Q: The target is a proteinase inhibitor I42 chagasin domain-containing protein from Angustibacter sp. Root456: MVISLEETPTTGYQWEVADAPQGVEVDDTRFEPPKSQAPGAAGRRVITVRATAVGEHHLHVQRRRAWEPAAAETLEVVVNAS

The starting antibody Fv, numbered sequentially along each chain, is: VH: QVQLQESGAEVMKPGASVKISCKATGYTFTLGRMEWVKQRPGHGLEWIGEIKPKSGRTYYNEKFKGKATFTADTSSNTAYMQLSSLTSEDSAVYYCARSNDYIDYWGQGTTLTVSS VL: DIELTQSPATLSVTPGDSVSLSCRASQSIVYDLHWYQQKSHESPRLLIKYANQLFSGIPSRFSGSGSGTDFTLSINSVETEDFGMYFCQQTYGFPLTFGGGTKLEIK

Folding the sequences together gives this model.
């Protein structure tokens, strides 16, 4: 499963996995630069996850600056495997 | 406490092959990429390519295809670069460097000298 | 390939001076430009990521600016430990490329 989120690193914010349950592994996280060369264009945070057990799993991702203790935004991502 | 420990300096004859190791500690080796970089006086820093240790997937700078071969051993958290058919042009310092989106930590460098 | 041109090649200064180092890309790389310092007989270390984001543990006298094709590394009040080589590097596209470097040396 691939999670794609808008990210602008010049703001200091980065999407990261906050909490991964048993049954989900994070295989990769990478920044894809903007396809548009327009000033201020946003890029993409691409997170690849894999279910290691059957069922519905709830993964949390958060947008945070490394020097700030609290995330600005948190998202729940549902990972299903049959 | 990310650390990348490269193998020691090598002196080789033209035509030989060499394998440089890079032992990673202090992070999850299977997350991210290992970059390989060549440094020569007068030629600056050149990106050789990368390996993704999780999958073994490699990406080579076209300039180094056929010269460099990357492997990774996830059981020992060690990346390897083999250089083949050595010439004097291969004399350089070689770095391994960890990256997720950008290089953030570098090995200490491996000096390779190729002389007759 | 995306070419990065650094200028000047050498910058001779006295501790306490403030300096700016230039990196120019052959095409827009938006903000995917990173700065590295390399002191004599050492490996490079990351200073600035994504044009303007100071890396953890790097002194605040270092700063970065620019986007598109023109980028600047600034050092406010150079200290004796700052002398060495400075490289820019782009991650916008493969192959990854480095600038030729700027040598910061004592006057």
């Amino acid at each position: 499963m691939v999670i794609s989120l808008e990210e602008t690193p010049t703001t200091g914010y980065q999407w990261e996995v906050a909490d991964a349950p048993q049954g989900v592994e994070v295989d990769d996280t990478r920044f894809e630069p903007p396809k548009s060369q327009a000033p201020g264009a946003a890029g993409r945070r691409v997170i690849t996850v894999r279910a290691t057990a059957v069922g519905e799993h709830h993964l949390h991702v958060q947008r945070r600056r490394a020097w700030e203790p609290a995330a600005a935004e948190t998202l729940e991502v549902v990972v299903n495997a049959s | 406490q990310v650390q990348l420990q490269e193998s020691g300096a090598e002196v080789m004859k033209p035509g030989a092959s060499v394998k440089i190791s890079c032992k990673a500690t202090g992070y999850t080796f299977t997350l991210g990429r290992m970059e390989w970089v060549k440094q020569r006086p007068g030629h600056g820093l050149e990106w050789i390519g990368e390996i993704k240790p999780k999958s073994g997937r490699t990406y080579y700078n076209e300039k180094f295809k056929g010269k460099a071969t990357f492997t990774a051993d996830t059981s020992s958290n060690t990346a390897y670069m083999q250089l083949s058919s050595l010439t004097s042009e291969d004399s350089a310092v070689y770095y391994c460097a960890r990256s997720n989106d950008y290089i953030d930590y570098w090995g200490q460098g491996t000096t390779l000298t190729v002389s007759s | 390939d995306i070419e990065l041109t650094q200028s000047p090649a050498t910058l001779s200064v006295t501790p306490g001076d403030s300096v700016s180092l230039s990196c120019r890309a052959s095409q827009s790389i938006v903000y995917d430009l990173h700065w590295y310092q390399q002191k004599s007989h050492e490996s490079p270390r990351l200073l600035i990521k994504y044009a303007n984001q100071l890396f953890s543990g790097i002194p605040s006298r270092f700063s970065g600016s620019g986007s598109g094709t023109d980028f600047t590394l600034s050092i406010n009040s150079v200290e004796t430990e700052d002398f060495g080589m400075y490289f820019c590097q782009q991650t916008y596209g493969f192959p990854l490329t480095f600038g030729g470097g700027t040598k910061l040396e004592i006057k």

A: All structures and outcomes here come from computational prediction, not measurement.

Q: Is the first swap, light-chain D32L, predicted to improve on the starting design?

A: Yes, greatly, and it becomes the reference. In CDR-L1, aspartate only grazes target F31 and P33, whereas leucine packs against P33. Neighboring light-chain Y31 also gains contact with target G40 and A41. A hydrocarbon side chain probably suits this nonpolar patch better than a charge that prefers water.

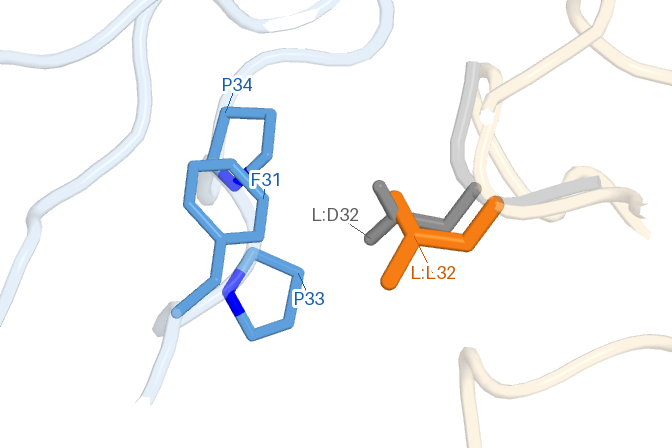
Light-chain D32L beside target F31, P33 and P34, with the old side chain gray, the new one orange and target residues blue. Each close-up shows one of several predicted models, with close polar atoms joined by dashes; a bond that most other predictions lack is treated as absent in the text.

Q: Do heavy-chain N100L and light-chain Y50W improve predicted recognition?

A: Yes, recognition improves, and both enter the reference. The CDR-L2 tryptophan lies against target P9 and F31 as tyrosine did, while CDR-H3 position 100 only brushes target T29 either way. Light-chain L32 now reaches target F31, though heavy-chain K52 and D101 lose some packing. The broader ring may help, but neither swap can be credited alone.

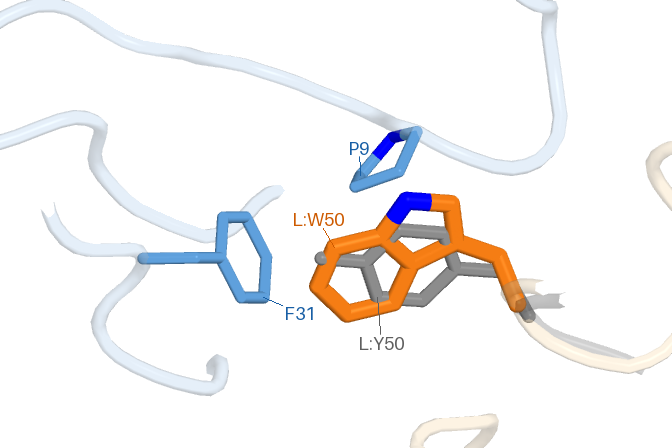
Light-chain Y50W with target P9 and F31.

Q: Is predicted binding preserved, improved or reduced after heavy-chain L31W and light-chain V30A?

A: Sharply reduced. In CDR-H1, leucine rests on target D28, but tryptophan sits on T29 instead. The alanine keeps valine's contact with target P34. Light-chain N52 and Q53 lose their hold on target T10, so the bulky ring may shift the fit, although the smaller alanine could also contribute.

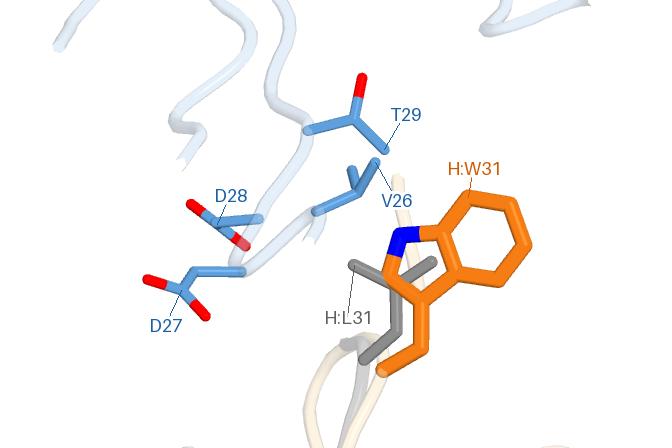
Heavy-chain L31W with target V26, D27, D28 and T29.

Q: What is the expected consequence of heavy-chain L100I with light-chain S28D and Q53N?

A: Probably weaker engagement. Isoleucine packs on target T29, but aspartate gives up serine's hydrogen bond to target Q37. In CDR-L2, glutamine hydrogen-bonds to the backbone of target T10 and G12; the shorter asparagine bonds to P9 instead. Light-chain N52 picks up the T10 backbone, but the lost polar contacts may outweigh that.

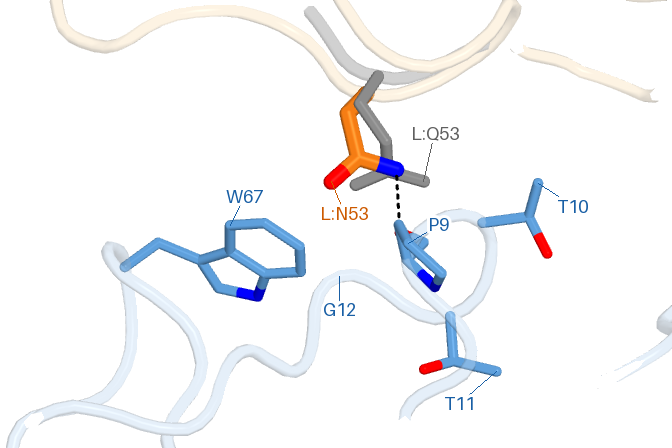
Light-chain Q53N with target P9, T10, T11, G12 and W67.

Q: With heavy-chain K52R and light-chain Y92R and F94K, is the predicted binder stronger or weaker?

A: Neither; it is about equivalent, so the reference stays. Heavy-chain R52 preserves the salt bridge to target D28, and light-chain R92 leans on target P33 as tyrosine did. Light-chain position 94 has no lasting contact either way. These retained roles may explain the tolerance, despite some losses elsewhere.

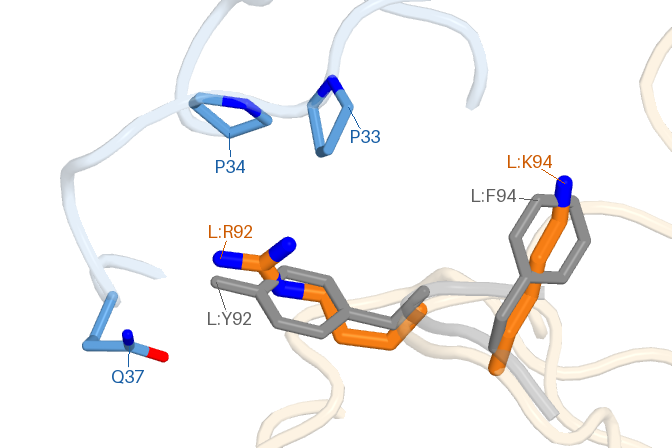
Light-chain Y92R and F94K with target P33, P34 and Q37.

Q: Is light-chain Y31H predicted to be an improvement?

A: No, a large step backward. The tyrosine nestles among target P9, T10, F31, P34, G40 and A41, and hydrogen-bonds to the A41 backbone. With histidine, no reliable bound arrangement emerges. Its smaller, more polar ring presumably cannot fill the same space.

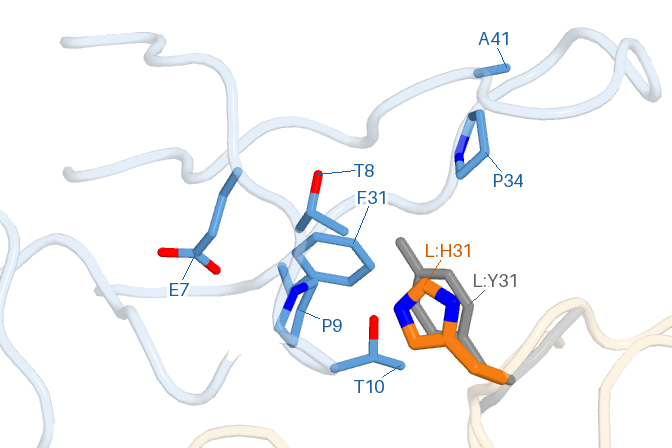
Light-chain Y31H with target E7, T8, P9, T10, F31, P34 and A41.

Q: Does heavy-chain L31A improve modelled recognition?

A: No, recognition worsens. Leucine packs against target D28, while alanine makes no stable contact, probably because it is too short. The light chain's hold on target T10 and G12 also loosens.

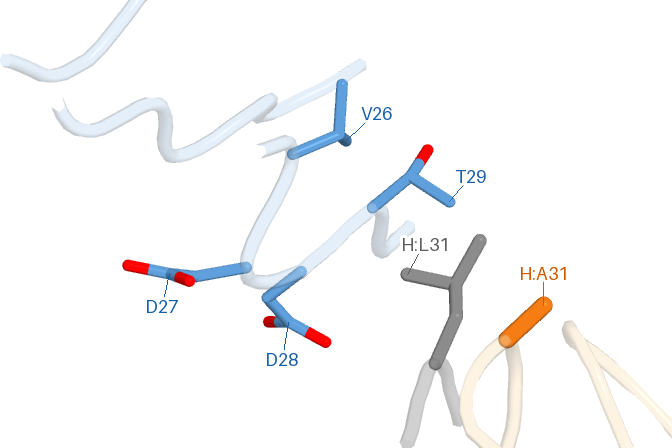
Heavy-chain L31A with target V26, D27, D28 and T29.

Q: How does predicted binding respond to heavy-chain K54R with light-chain G93K and F94K?

A: It improves, and all three swaps join the reference. In CDR-H2, lysine forms salt bridges with target E25 and D27. Arginine keeps only the D27 bridge but also packs against that residue, still near the like-charged target R50. Light-chain N52 and Q53 gain contacts at target T10 and G12. Neither CDR-L3 position touches the target steadily, before or after, so arginine is a plausible but unproven cause.

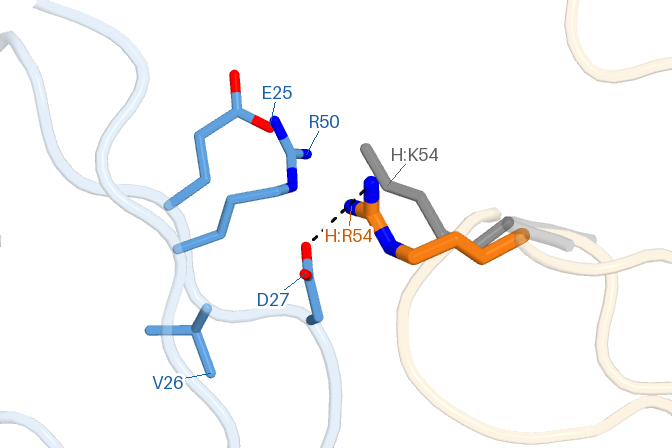
Heavy-chain K54R with target E25, V26, D27 and R50.

Q: What is predicted for heavy-chain L31G and R54L together with light-chain Y31F?

A: Probably much weaker engagement. Glycine abandons target V26 and D28, and leucine touches target D27 without a salt bridge. Phenylalanine keeps much of tyrosine's packing but, lacking the hydroxyl, loses the A41 hydrogen bond along with contact at target G40 and A41. Any of these could contribute.

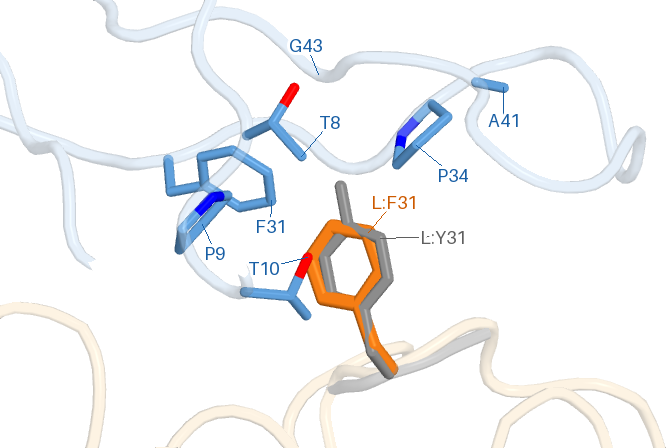
Light-chain Y31F with target T8, P9, T10, F31, P34, A41 and G43.

Q: Is light-chain N52H expected to make a stronger or weaker binder?

A: A weaker one. Asparagine packs on target T10 and hydrogen-bonds to its backbone, whereas histidine finds no consistent partner. Adjacent light-chain Q53 also loses T10, bonding to the target P9 backbone instead. A compact amide seems to fit this turn better than a ring.

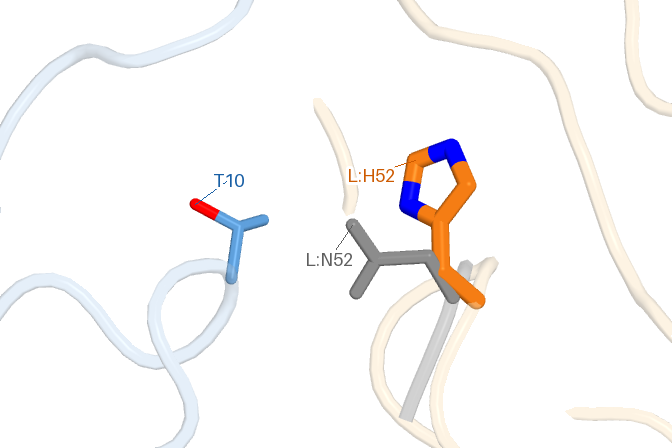
Light-chain N52H with target T10.

Q: Are heavy-chain R54S and L100I with light-chain Y31M predicted to beat the reference?

A: No, they fall far behind. Serine loses the salt bridge to target D27, and isoleucine only skims target T29, where leucine now packs. Methionine retains target P9, T10 and F31 but misses P34, G40 and A41. A flexible chain appears a poor substitute for tyrosine, though the blame cannot be divided.

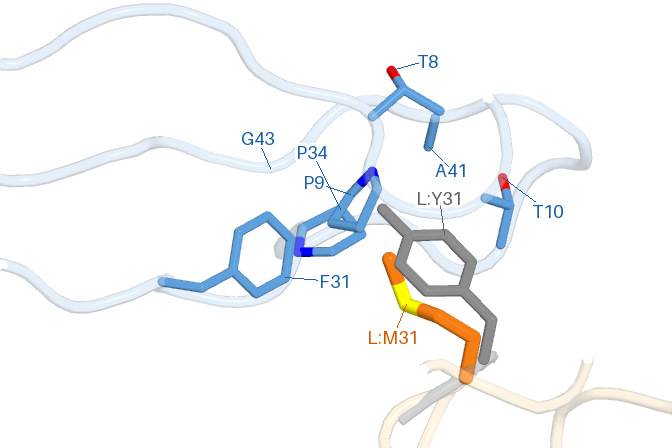
Light-chain Y31M with target T8, P9, T10, F31, P34, A41 and G43.

Q: Do heavy-chain L100G and light-chain Y31I improve computed recognition?

A: No, it worsens greatly. Glycine removes the side chain that meets target T29, and isoleucine has neither tyrosine's ring nor its hydroxyl for the target A41 backbone. The prediction settles on no dependable placement, so the new contacts are unknown.

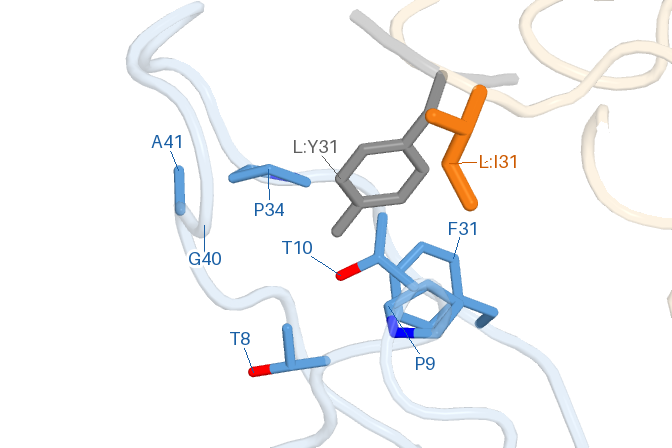
Light-chain Y31I with target T8, P9, T10, F31, P34, G40 and A41.

Q: Is predicted binding preserved, improved or reduced by heavy-chain L100Y?

A: Reduced. Leucine's packing on target T29 disappears, and tyrosine finds nothing steady in its place. The long, rigid ring may not fit where leucine does.

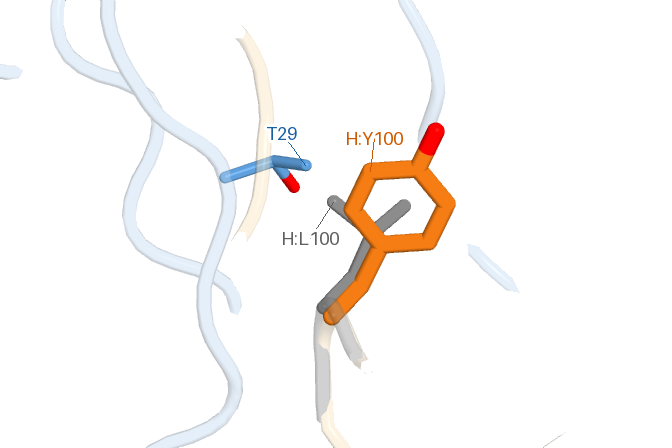
Heavy-chain L100Y with target T29.

Q: What should heavy-chain R54E do to engagement?

A: Probably weaken it. Arginine's packing and salt bridge with target D27 give way to a negative charge beside that aspartate, which likely repels it. Glutamate gains no compensating bridge to target R50.

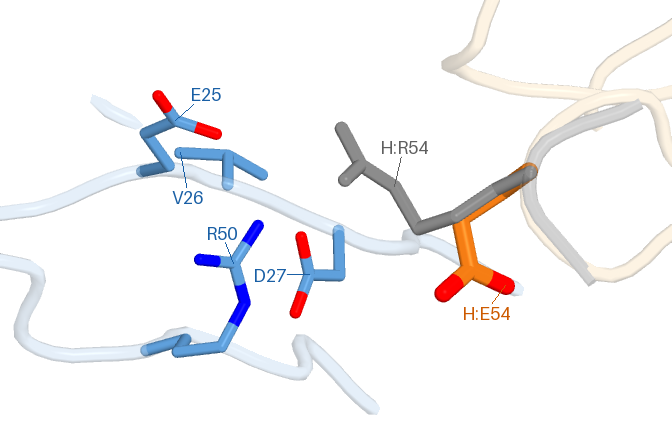
Heavy-chain R54E with target E25, V26, D27 and R50.

Q: Is the heavy-chain L100T variant modelled as stronger or weaker?

A: Weaker. Threonine makes only glancing contact with target T29, where leucine packs. Being shorter and more polar, it probably covers that surface less well.

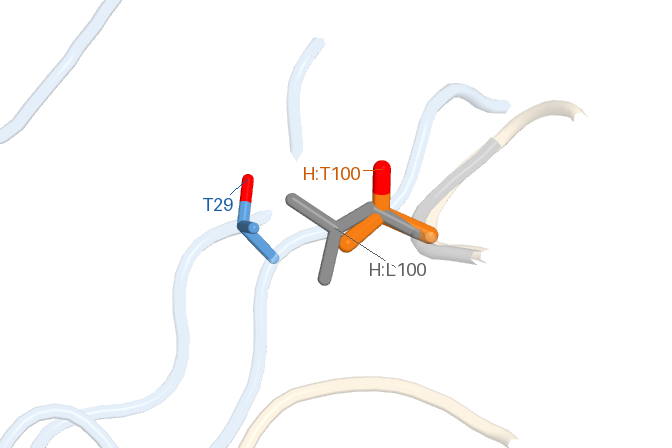
Heavy-chain L100T with target T29.

Q: Are heavy-chain T30K and light-chain L32N a predicted improvement?

A: No, a large setback. Heavy-chain position 30 hardly reaches target D27 with either side chain. Asparagine gives up leucine's packing on target F31 and P33, and light-chain Y31 loses packing on target A41. This echoes the starting aspartate, making polarity at light-chain 32 the likelier cause.

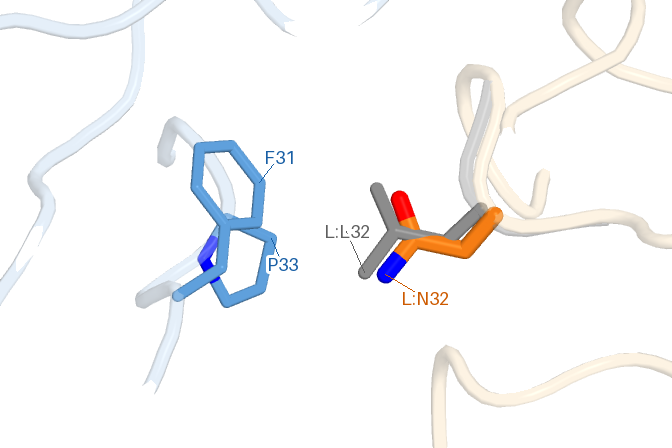
Light-chain L32N with target F31 and P33.

Q: Do heavy-chain R54S and light-chain W50Y improve predicted recognition?

A: No, it declines. Serine loses arginine's grip on target D27, and heavy-chain L100 slips off target T29. Tyrosine meets target P9 and F31 just as tryptophan does. The missing salt bridge is the clearer suspect, but the rings are never compared alone.

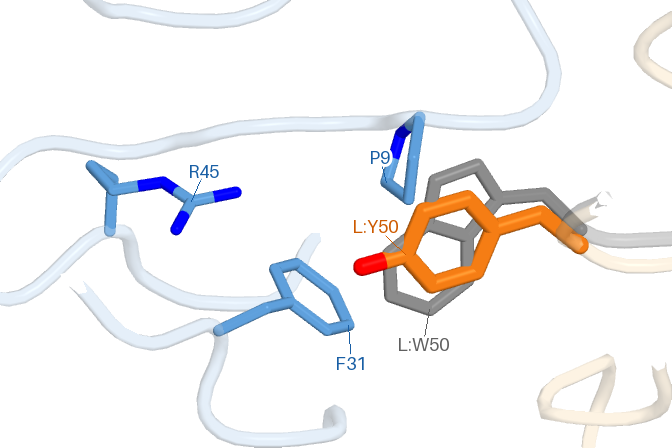
Light-chain W50Y with target P9, F31 and R45.

Q: Which design comes out best overall?

A: The reference from round eight, predicted to bind far better than the start, with a confidently modelled interface. It carries heavy-chain K54R and N100L, and light-chain D32L, Y50W, G93K and F94K: VH: QVQLQESGAEVMKPGASVKISCKATGYTFTLGRMEWVKQRPGHGLEWIGEIKPRSGRTYYNEKFKGKATFTADTSSNTAYMQLSSLTSEDSAVYYCARSLDYIDYWGQGTTLTVSS VL: DIELTQSPATLSVTPGDSVSLSCRASQSIVYLLHWYQQKSHESPRLLIKWANQLFSGIPSRFSGSGSGTDFTLSINSVETEDFGMYFCQQTYKKPLTFGGGTKLEIK

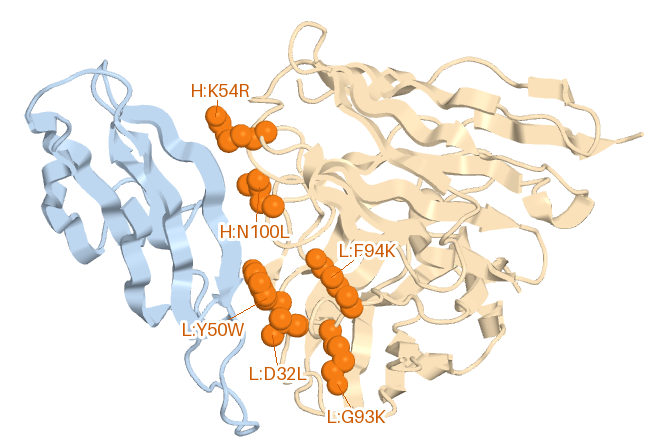
The whole final complex, with the target pale blue, the binder pale orange and side chains that differ from the start as orange spheres.

Q: What does this target want from a binder?

A: The predictions favor nonpolar and aromatic packing around target P9, F31, P33 and P34. That means tyrosine at light-chain 31, which also hydrogen-bonds to the target A41 backbone, leucine at light-chain 32, and an aromatic ring at light-chain 50. Light-chain N52 and Q53 supply amides for the target backbone at T10 and G12.

On the heavy chain, they favor positive charges at 52 and 54, facing target D28 and D27, and leucines at 31 and 100, against target V26, D28 and T29. Heavy-chain D101 pairs with target R45 and the F31 backbone, though no round varies it.

The predictions argue against replacing light-chain Y31, putting a polar residue at light-chain 32 or histidine at light-chain 52, placing an acid beside target D27, and trading either heavy-chain leucine for something much smaller or bulkier.